Mutating a nanobody against a Vibrio tRNA methyltransferase

The target was tRNA (adenine-N(6)-)-methyltransferase from Vibrio.

Target sequence: MQHQALIERIPQLLEPDGVASFILPKAEGEDFIVLAKQAGLFVGRYCQVQPTTEKPVHRLLFELHLSPCLPVETRLVIREQQGYSEAFCQLTRDFYLKMS

Starting nanobody, numbered sequentially rather than by an antibody scheme: QVQLVESGGGLVQAGGSLRLSCAASERTLSGYAAGWFRQAPGKEREFVAAISTSGRITDYADSVKGRFTISRDNNKNTISLQMNSLKPEDTAVYYCAARDDLIGPDGTGRPDHWGQGTQVTVSS

In silico complex, binder last:
């Protein structure tokens, strides 16, 4: 599915207070956000994901809203010396909001 | 607790420019997304512009796109709104707003902190 076609459908799929959540490779996610903003969507939470502290950001997690919001940026490391980070474990429990 | 104070408002003729500034006095804004809202007499408060925590993402209301620019300087702990080509309909009290909602169950994106406001009046 082309990103632009999906973006054009998001307003029809969301309730006014609804949130659409995405996980994409970094470059694709950046392009997706540009197109989404051009379509009148707003970025809520925006998270840059690293595999480890020594590796670069490889994925983006982000939310899109129909109504204006203030976009908060965070950074998440998936693995640390001891395995999965605590932040990643919490994120996987709490980040994904259902589209309503 | 973040305390936000706006400055730079005033009276200007249509077609003119103003630069609004928002500063935090007790805490750094470096962990906060920020924005500007405005309210004209008898109208609801409306969104003007938003800027993400790092400044990477900016958004604007359609009515101000191309005329207004939001920016931030985390070293100076300030958020600014450059307003060009001002029109009488831009007359309002302008409020700085901020949010530090990290990843969690509530992703509303709405401001948690508000300034007191600064008046902008654009005469024809």
């Amino acid at each position: 599915m082309q990103h632009q076609a999906l973006i054009e459908r998001i307003p029809q799929l969301l309730e006014p207070d609804g949130v659409a959540s995405f996980i994409l490779p970094k470059a694709e996610g950046e392009d997706f956000i540009v197109l989404a903003k051009q379509a009148g969507l707003f970025v809520g939470r925006y998270c840059q994901v690293q595999p480890t502290t020594e590796k670069p950001v490889h994925r983006l997690l982000f939310e899109l809203h129909l109504s204006p919001c203030l976009p908060v940026e965070t950074r998440l490391v998936i693995r640390e010396q001891q395995g999965y980070s605590e932040a990643f474990c919490q994120l996987t429990r709490d980040f994904y909001l259902k589209m309503s | 607790q973040v305390q936000l104070v706006e400055s730079g408002g005033g009276l200007v003729q249509a077609g003119g420019s103003l630069r609004l500034s928002c500063a935090a006095s007790e805490r750094t804004l470096s962990g906060y997304a920020a924005g500007w809202f405005r309210q004209a007499p008898g109208k609801e408060r409306e969104f003007v512009a938003a800027i993400s925590t790092s400044g990477r993402i900016t958004d604007y209301a359609d009515s101000v796109k191309g005329r207004f620019t939001i920016s931030r300087d985390n070293n100076k702990n300030t958020i600014s709104l450059q307003m060009n080509s001002l029109k009488p309909e831009d007359t309002a009290v302008y409020y700085c707003a901020a949010r530090d909602d990290l990843i969690g169950p509530d992703g509303t994106g709405r401001p948690d902190h508000w300034g007191q406001g600064t008046q902008v009046t654009v005469s024809s």

All structures and binding effects described here were computed, and none was measured.

1. The first mutant was A33I+T53N+G107S+T108L. In the nanobody, A33 lay against target L70, P71 and V72, T53 and G107 hydrogen-bonded to target E73 and H65 respectively, and T108 grazed target H65 and C69. Predicted affinity fell relative to the starting design. No reliable binding pose emerged, so crowding at position 33 was only one possible cause.

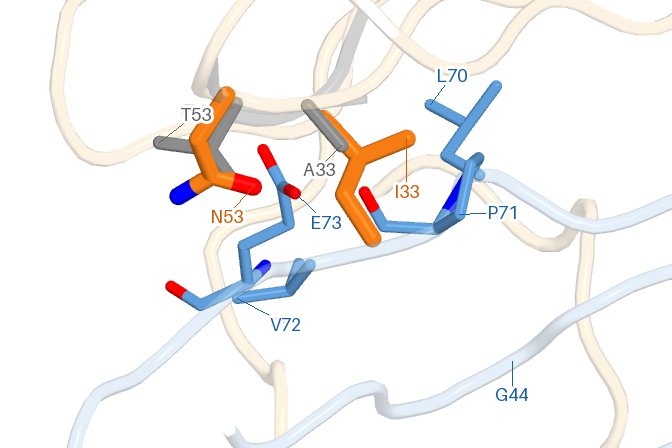
A33I+T53N overlaid on the earlier pose near target L70, P71, V72 and E73, with old side chains gray, new ones orange and target residues blue. Dashes in these pictures mark polar contacts in a single prediction; a bond that most other predictions lack is treated as absent in the text.

2. In I57R+A98Q+G104T+R110I, the main contacts at stake were those of CDR2 residue I57 with target V43, Y46 and P71, and a backbone hydrogen bond from G104 to target R45. The mutant ranked far lower than the start and could not be placed with confidence. A charge on that hydrophobic patch may have been costly.

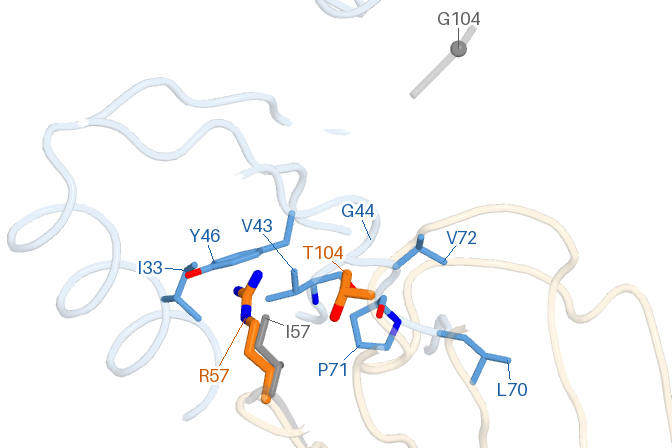
I57R+G104T overlaid on the earlier pose near target V43, Y46 and P71.

3. S54R+R56Y+A97L+G107E changed two partners of target E73: S54 hydrogen-bonded to it, and R56 formed a salt bridge. A97 brushed target L70, and G107 bonded to target H65. The modelled interaction got weaker. The new geometry was uncertain, but disturbing the groups around that carboxylate was a plausible cause.

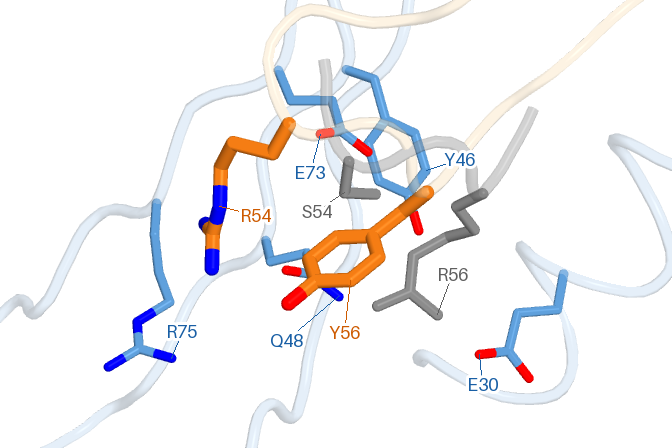
S54R+R56Y beside target Y46, Q48 and E73.

4. Next came S52E+R56E+D59N+T108V. S52 and R56 both held target E73, D59 rested on target F42, and T108 made only light contact. This mutant was predicted to bind far more weakly, with no dependable pose. Two new glutamates beside the target's own probably caused repulsion.

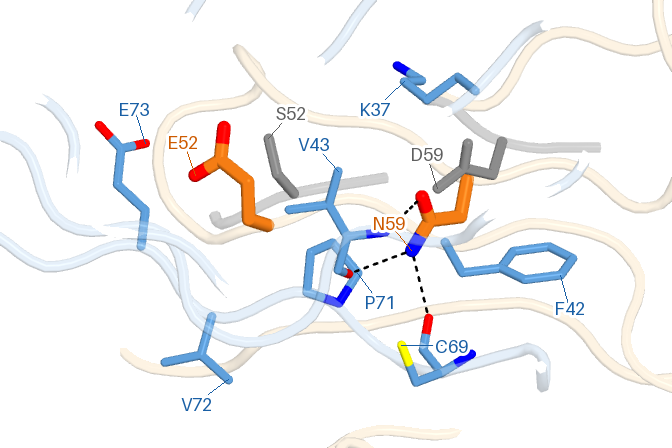
S52E+D59N with target K37, F42, P71 and E73.

5. G35E+S54G+R110H replaced a glycine skimming target L70, the serine bonded to target E73, and an arginine with no lasting contact. Predicted affinity fell steeply. No clear complex formed in the model, perhaps because the serine hydroxyl was gone or because a charge now lay near the target leucine.

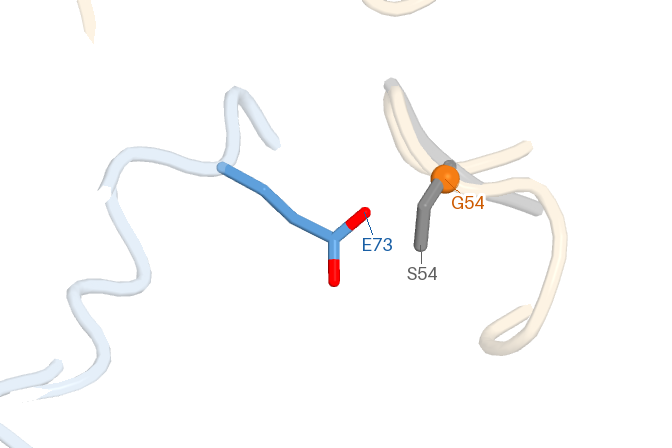
S54G overlaid on the earlier pose beside target E73.

6. The single mutation R99E altered a CDR3 residue that lay against target L70 and V72 and hydrogen-bonded to the backbone of the former. Predicted affinity was essentially unchanged, and the starting design was kept. E99 lost the bond but retained the packing, while A50 gained contact with target L70 and L102 with target T74. Either packing mattered more than charge here, or the new contacts offset the loss.

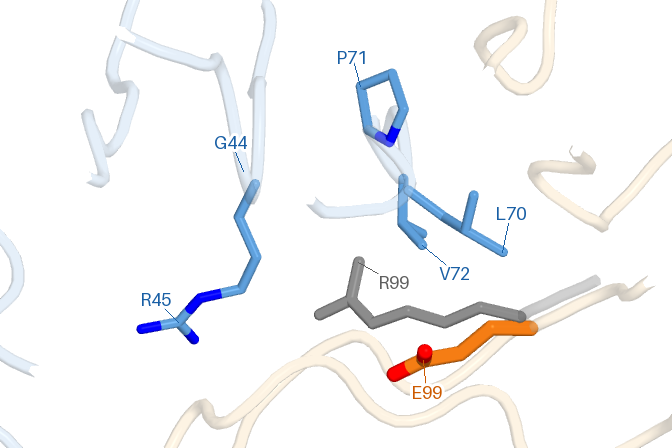
R99E among target G44, R45, L70 and V72.

7. I51D+I57K+D101W+G104D involved I57, on target V43, Y46 and P71, and G104, bonded to target R45. I51 and D101 only grazed target P71 and V72 respectively. The modelled interaction became much weaker, and the pose was unresolved. Trading two hydrophobic isoleucines for charged residues may have disrupted both CDR2 and its packing on the target.

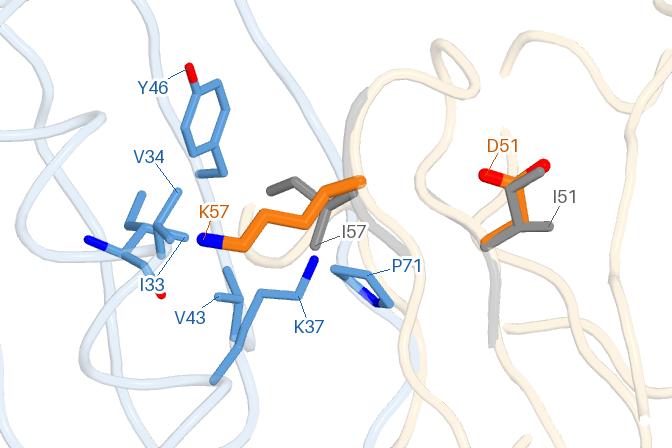
I51D+I57K overlaid on the earlier pose near target K37, V43, Y46 and P71.

8. A33I+I103S+G104L changed the alanine facing target L70, P71 and V72, along with two CDR3 residues beside target R45. It ranked far lower, without a trustworthy pose. A second loss involving A33I suggested limited room there, although neither mutant isolated that mutation.

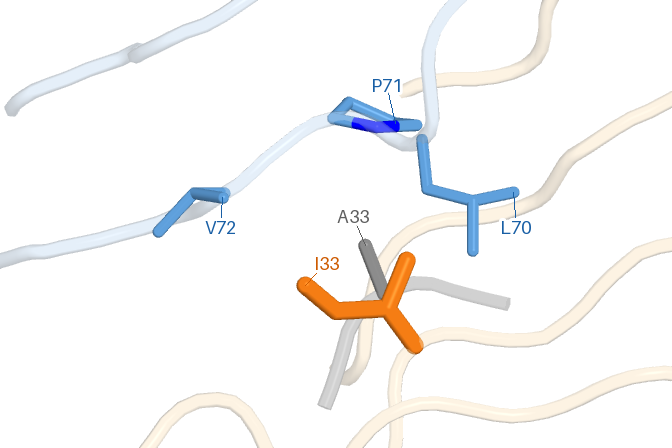
A33I against target L70, P71 and V72.

9. In S52T+S54G+R99N, both original serines hydrogen-bonded to target E73, and R99 contacted target L70 and V72. Predicted affinity dropped sharply. The new contacts could not be established, but removing one hydroxyl and adding a methyl group beside the other could have spoiled the fit around the carboxylate.

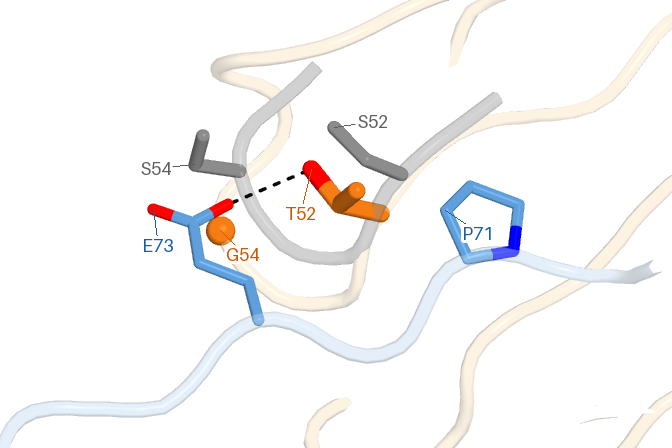
S52T+S54G beside target P71 and E73.

10. T53S+I57F+I103F+P105G altered T53, bonded to the backbone of target E73, and I57, on target V43, Y46 and P71. I103 and P105 lightly touched target R45. Predicted affinity rose, making this the best design so far. F57 lay against target I33, Y46, P71 and E73, while S53 made only slight contact, F103 and G105 made no steady contact, and framework F47 left target F42. The aromatic ring probably covered the hydrophobic patch better, though the gain belonged to all four mutations together.

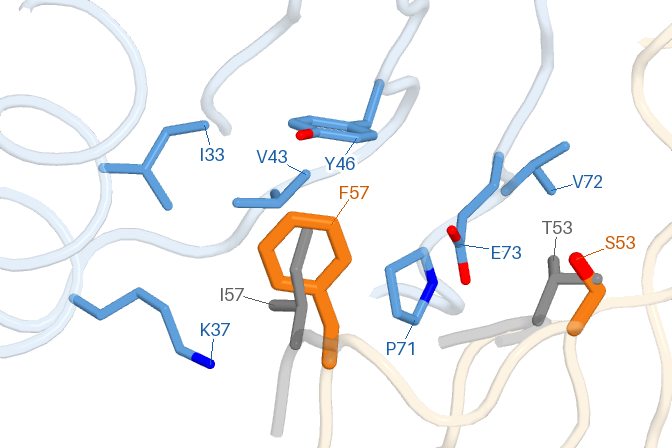
T53S+I57F with target I33, Y46, P71 and E73.

11. Built on that design, S54R+R99F+G107Y replaced residues hydrogen-bonded to the target: S54 to E73, R99 to the backbone of G44 and L70, and G107 to H65. The mutant was predicted to bind much more weakly and had no convincing pose. Bulky side chains may not have fitted where serine and glycine had been.

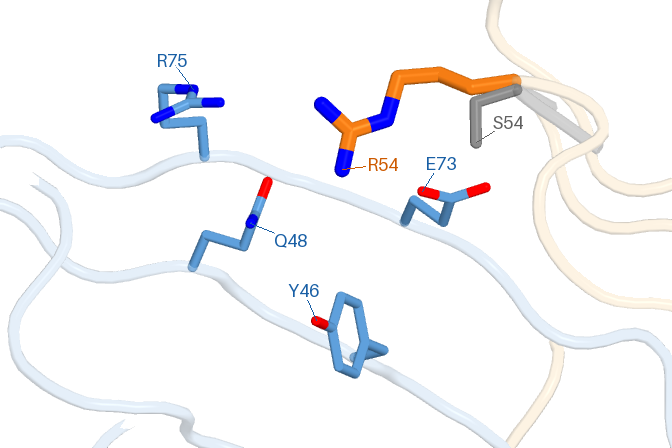
S54R overlaid on the earlier pose near target Y46, Q48, E73 and R75.

12. S54N+R99A+D101E+G109V again changed S54 and R99. It also changed D101, now salt-bridged to target R45, and G109, which shared a backbone hydrogen bond with target L70. The ranking fell a long way. With no reliable pose, the cause stayed open, although valine might have distorted the backbone at position 109.

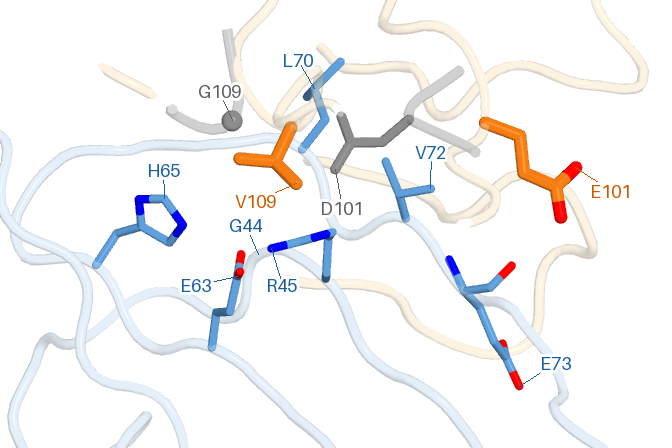
D101E+G109V near target R45, H65, L70 and V72.

13. S54N was then made alone, at the serine that bonded to target E73 through both backbone and side chain. Predicted affinity fell greatly, and the model found no secure pose. Asparagine can also donate hydrogen bonds, so the site seemed to need serine's short reach and geometry. This mutation alone could have accounted for the previous loss.

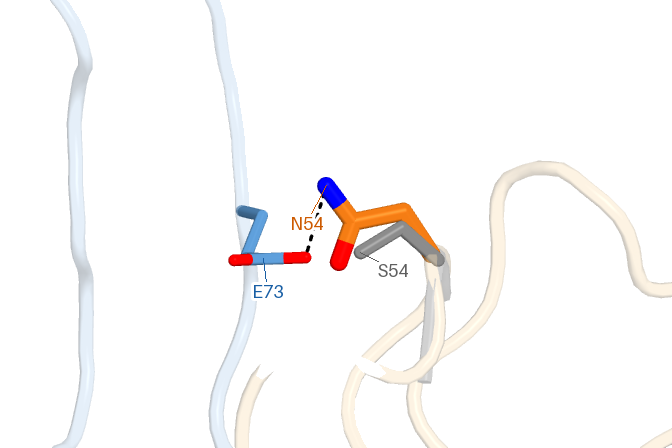
S54N beside target E73.

14. S53H+R56W+R99E+T108S replaced R56, which rested on target Y46 and paired with target E73, and R99, on target L70 and V72. S53 and T108 made only glancing contacts. The modelled interaction got far weaker, leaving the pose in doubt. Since R99E had been neutral in the starting design, suspicion fell more on the lost salt bridge or added bulk in CDR2.

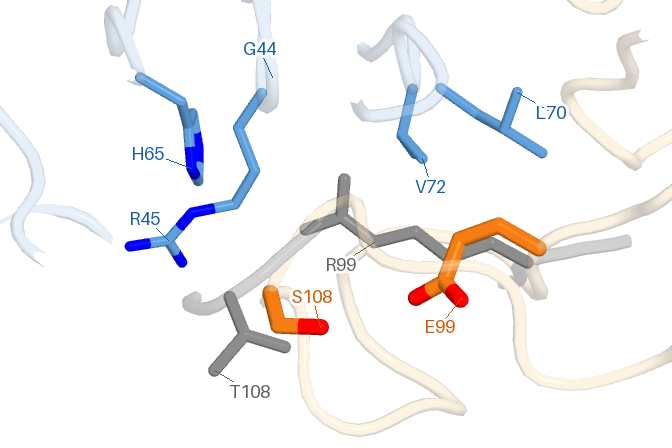
R99E+T108S near target R45, H65, L70 and V72.

15. D101A changed the aspartate that formed a salt bridge with target R45 and touched target V72. The mutant was predicted to bind more tightly and became the best design so far. A101 kept the contact with target V72, and S53 gained a hydrogen bond to target E73. Charged groups must shed water to pair up, and this salt bridge may not have repaid that cost.

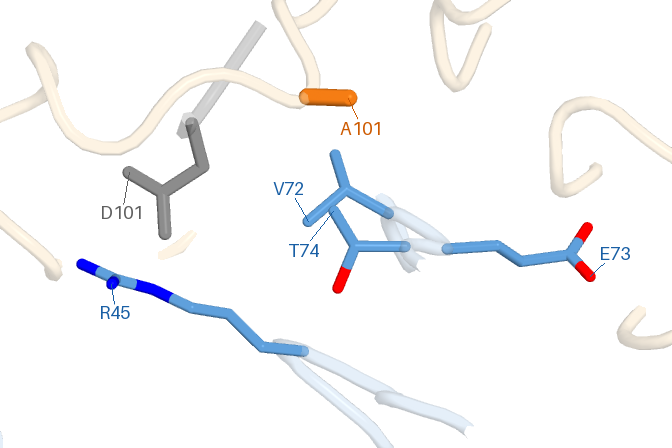
D101A with target R45, V72, E73 and T74.

16. With A101 in place, I51Y altered a CDR2 residue that only brushed target P71. It ranked far below the best design so far. Y51 made no steady target contact, and S53 lost both its backbone and side-chain hydrogen bonds to target E73. I51 therefore appeared to support the loop's shape, positioning its neighbors.

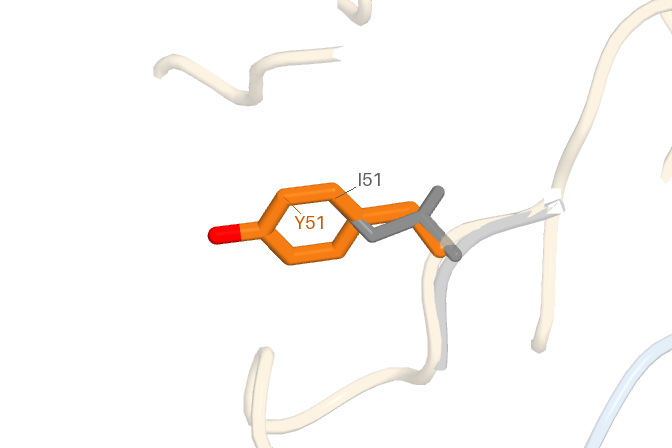
A close-up of I51Y in the nanobody.

17. A33Y+S52N+F57H+D100E changed three residues surrounding target P71, plus D100, which grazed target V72. S52 also bonded to target E73, and F57 covered target I33, V43 and Y46. A large fall in predicted affinity followed, with no credible pose. Crowding at position 33, altered hydrogen bonding at 52 and a more polar ring at 57 were all possible causes.

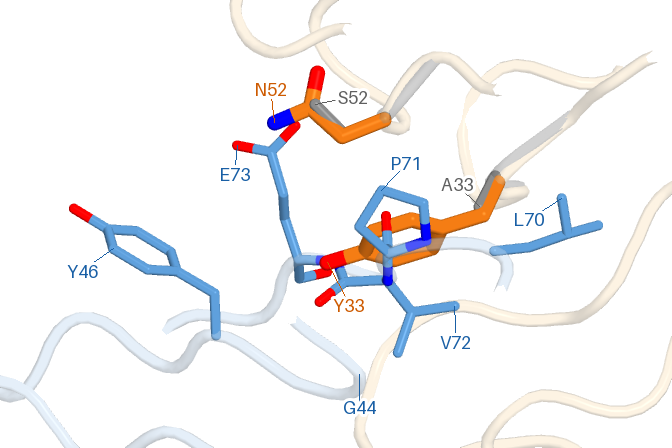
A33Y+S52N overlaid on the earlier pose near target L70, P71, V72 and E73.

18. In A34M+G104A+G107S, the original A34 skimmed target L70. By now G104 had no steady contact, and G107 only brushed target V19, R45, H65 and K98. The modelled interaction got stronger, and all three mutations were carried forward. M34 and A104 behaved like their predecessors, and S107 lightly touched target V19, R45, E63 and H65. These contacts did not explain the gain, though replacing two glycines may have steadied CDR3.

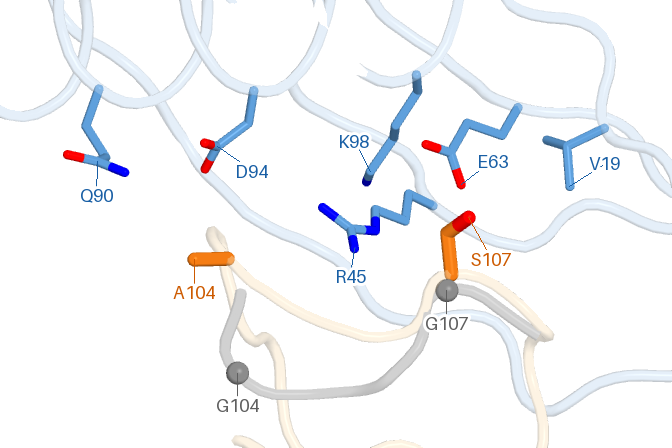
G104A+G107S near target V19, R45, E63 and K98.

19. A50G+R99Q+G109L changed three partners of target L70: A50 through packing, R99 through packing and a hydrogen bond, and G109 through backbone pairing. Predicted binding was far weaker. G50 and Q99 kept only faint contact, and L109 lay against target G44 and C69 without the backbone bond. F47 and F57 gained contacts, but A33, S53 and A101 lost some. Loosening the hold on target L70 probably shifted the whole interface.

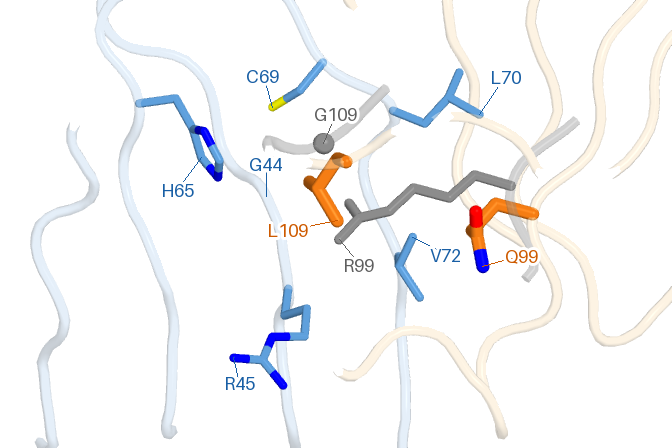
R99Q+G109L with target G44, C69, L70 and V72.

The best design overall was mutant 18, which carried A34M+T53S+I57F+D101A+I103F+G104A+P105G+G107S. It ranked far higher than the start, and its interface was predicted with confidence.

Final sequence: QVQLVESGGGLVQAGGSLRLSCAASERTLSGYAMGWFRQAPGKEREFVAAISSSGRFTDYADSVKGRFTISRDNNKNTISLQMNSLKPEDTAVYYCAARDALFAGDSTGRPDHWGQGTQVTVSS

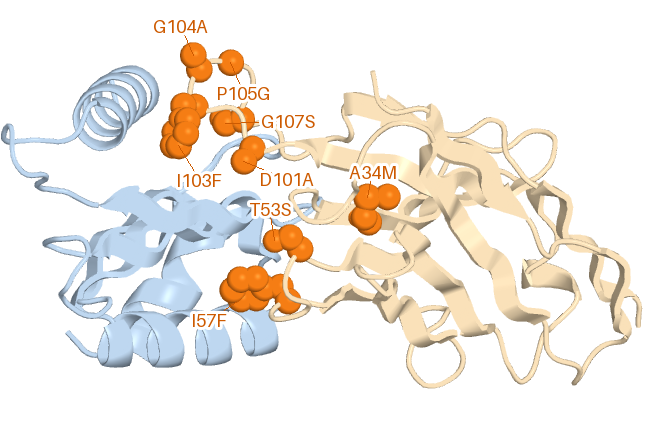
The final complex, with the target pale blue, the nanobody pale orange and side chains that differ from the start as orange spheres.

The predictions favored a binder that gripped the target's stretch from L70 to E73. Binder A33, F37, A50, R99, A101 and P111 packed around target L70, P71 and V72, and G109 paired with the backbone of target L70. Target E73 was best served by short hydroxyl side chains at binder positions 52, 53 and 54, with the positive R56 alongside. The patch of target I33, V43, Y46 and P71 suited a hydrophobic residue at position 57, phenylalanine in the best design, while binder T58 and D59 held target K37.

The predictions also favored alanine over a salt-bridging aspartate at position 101, and keeping S54 and the supporting I51, each shown by a single mutation. Charge reversal at position 99 was tolerated when packing survived. The combined mutants argued, less firmly, against bulk at 33 or 109, charge at 57, and acidic residues facing target E73.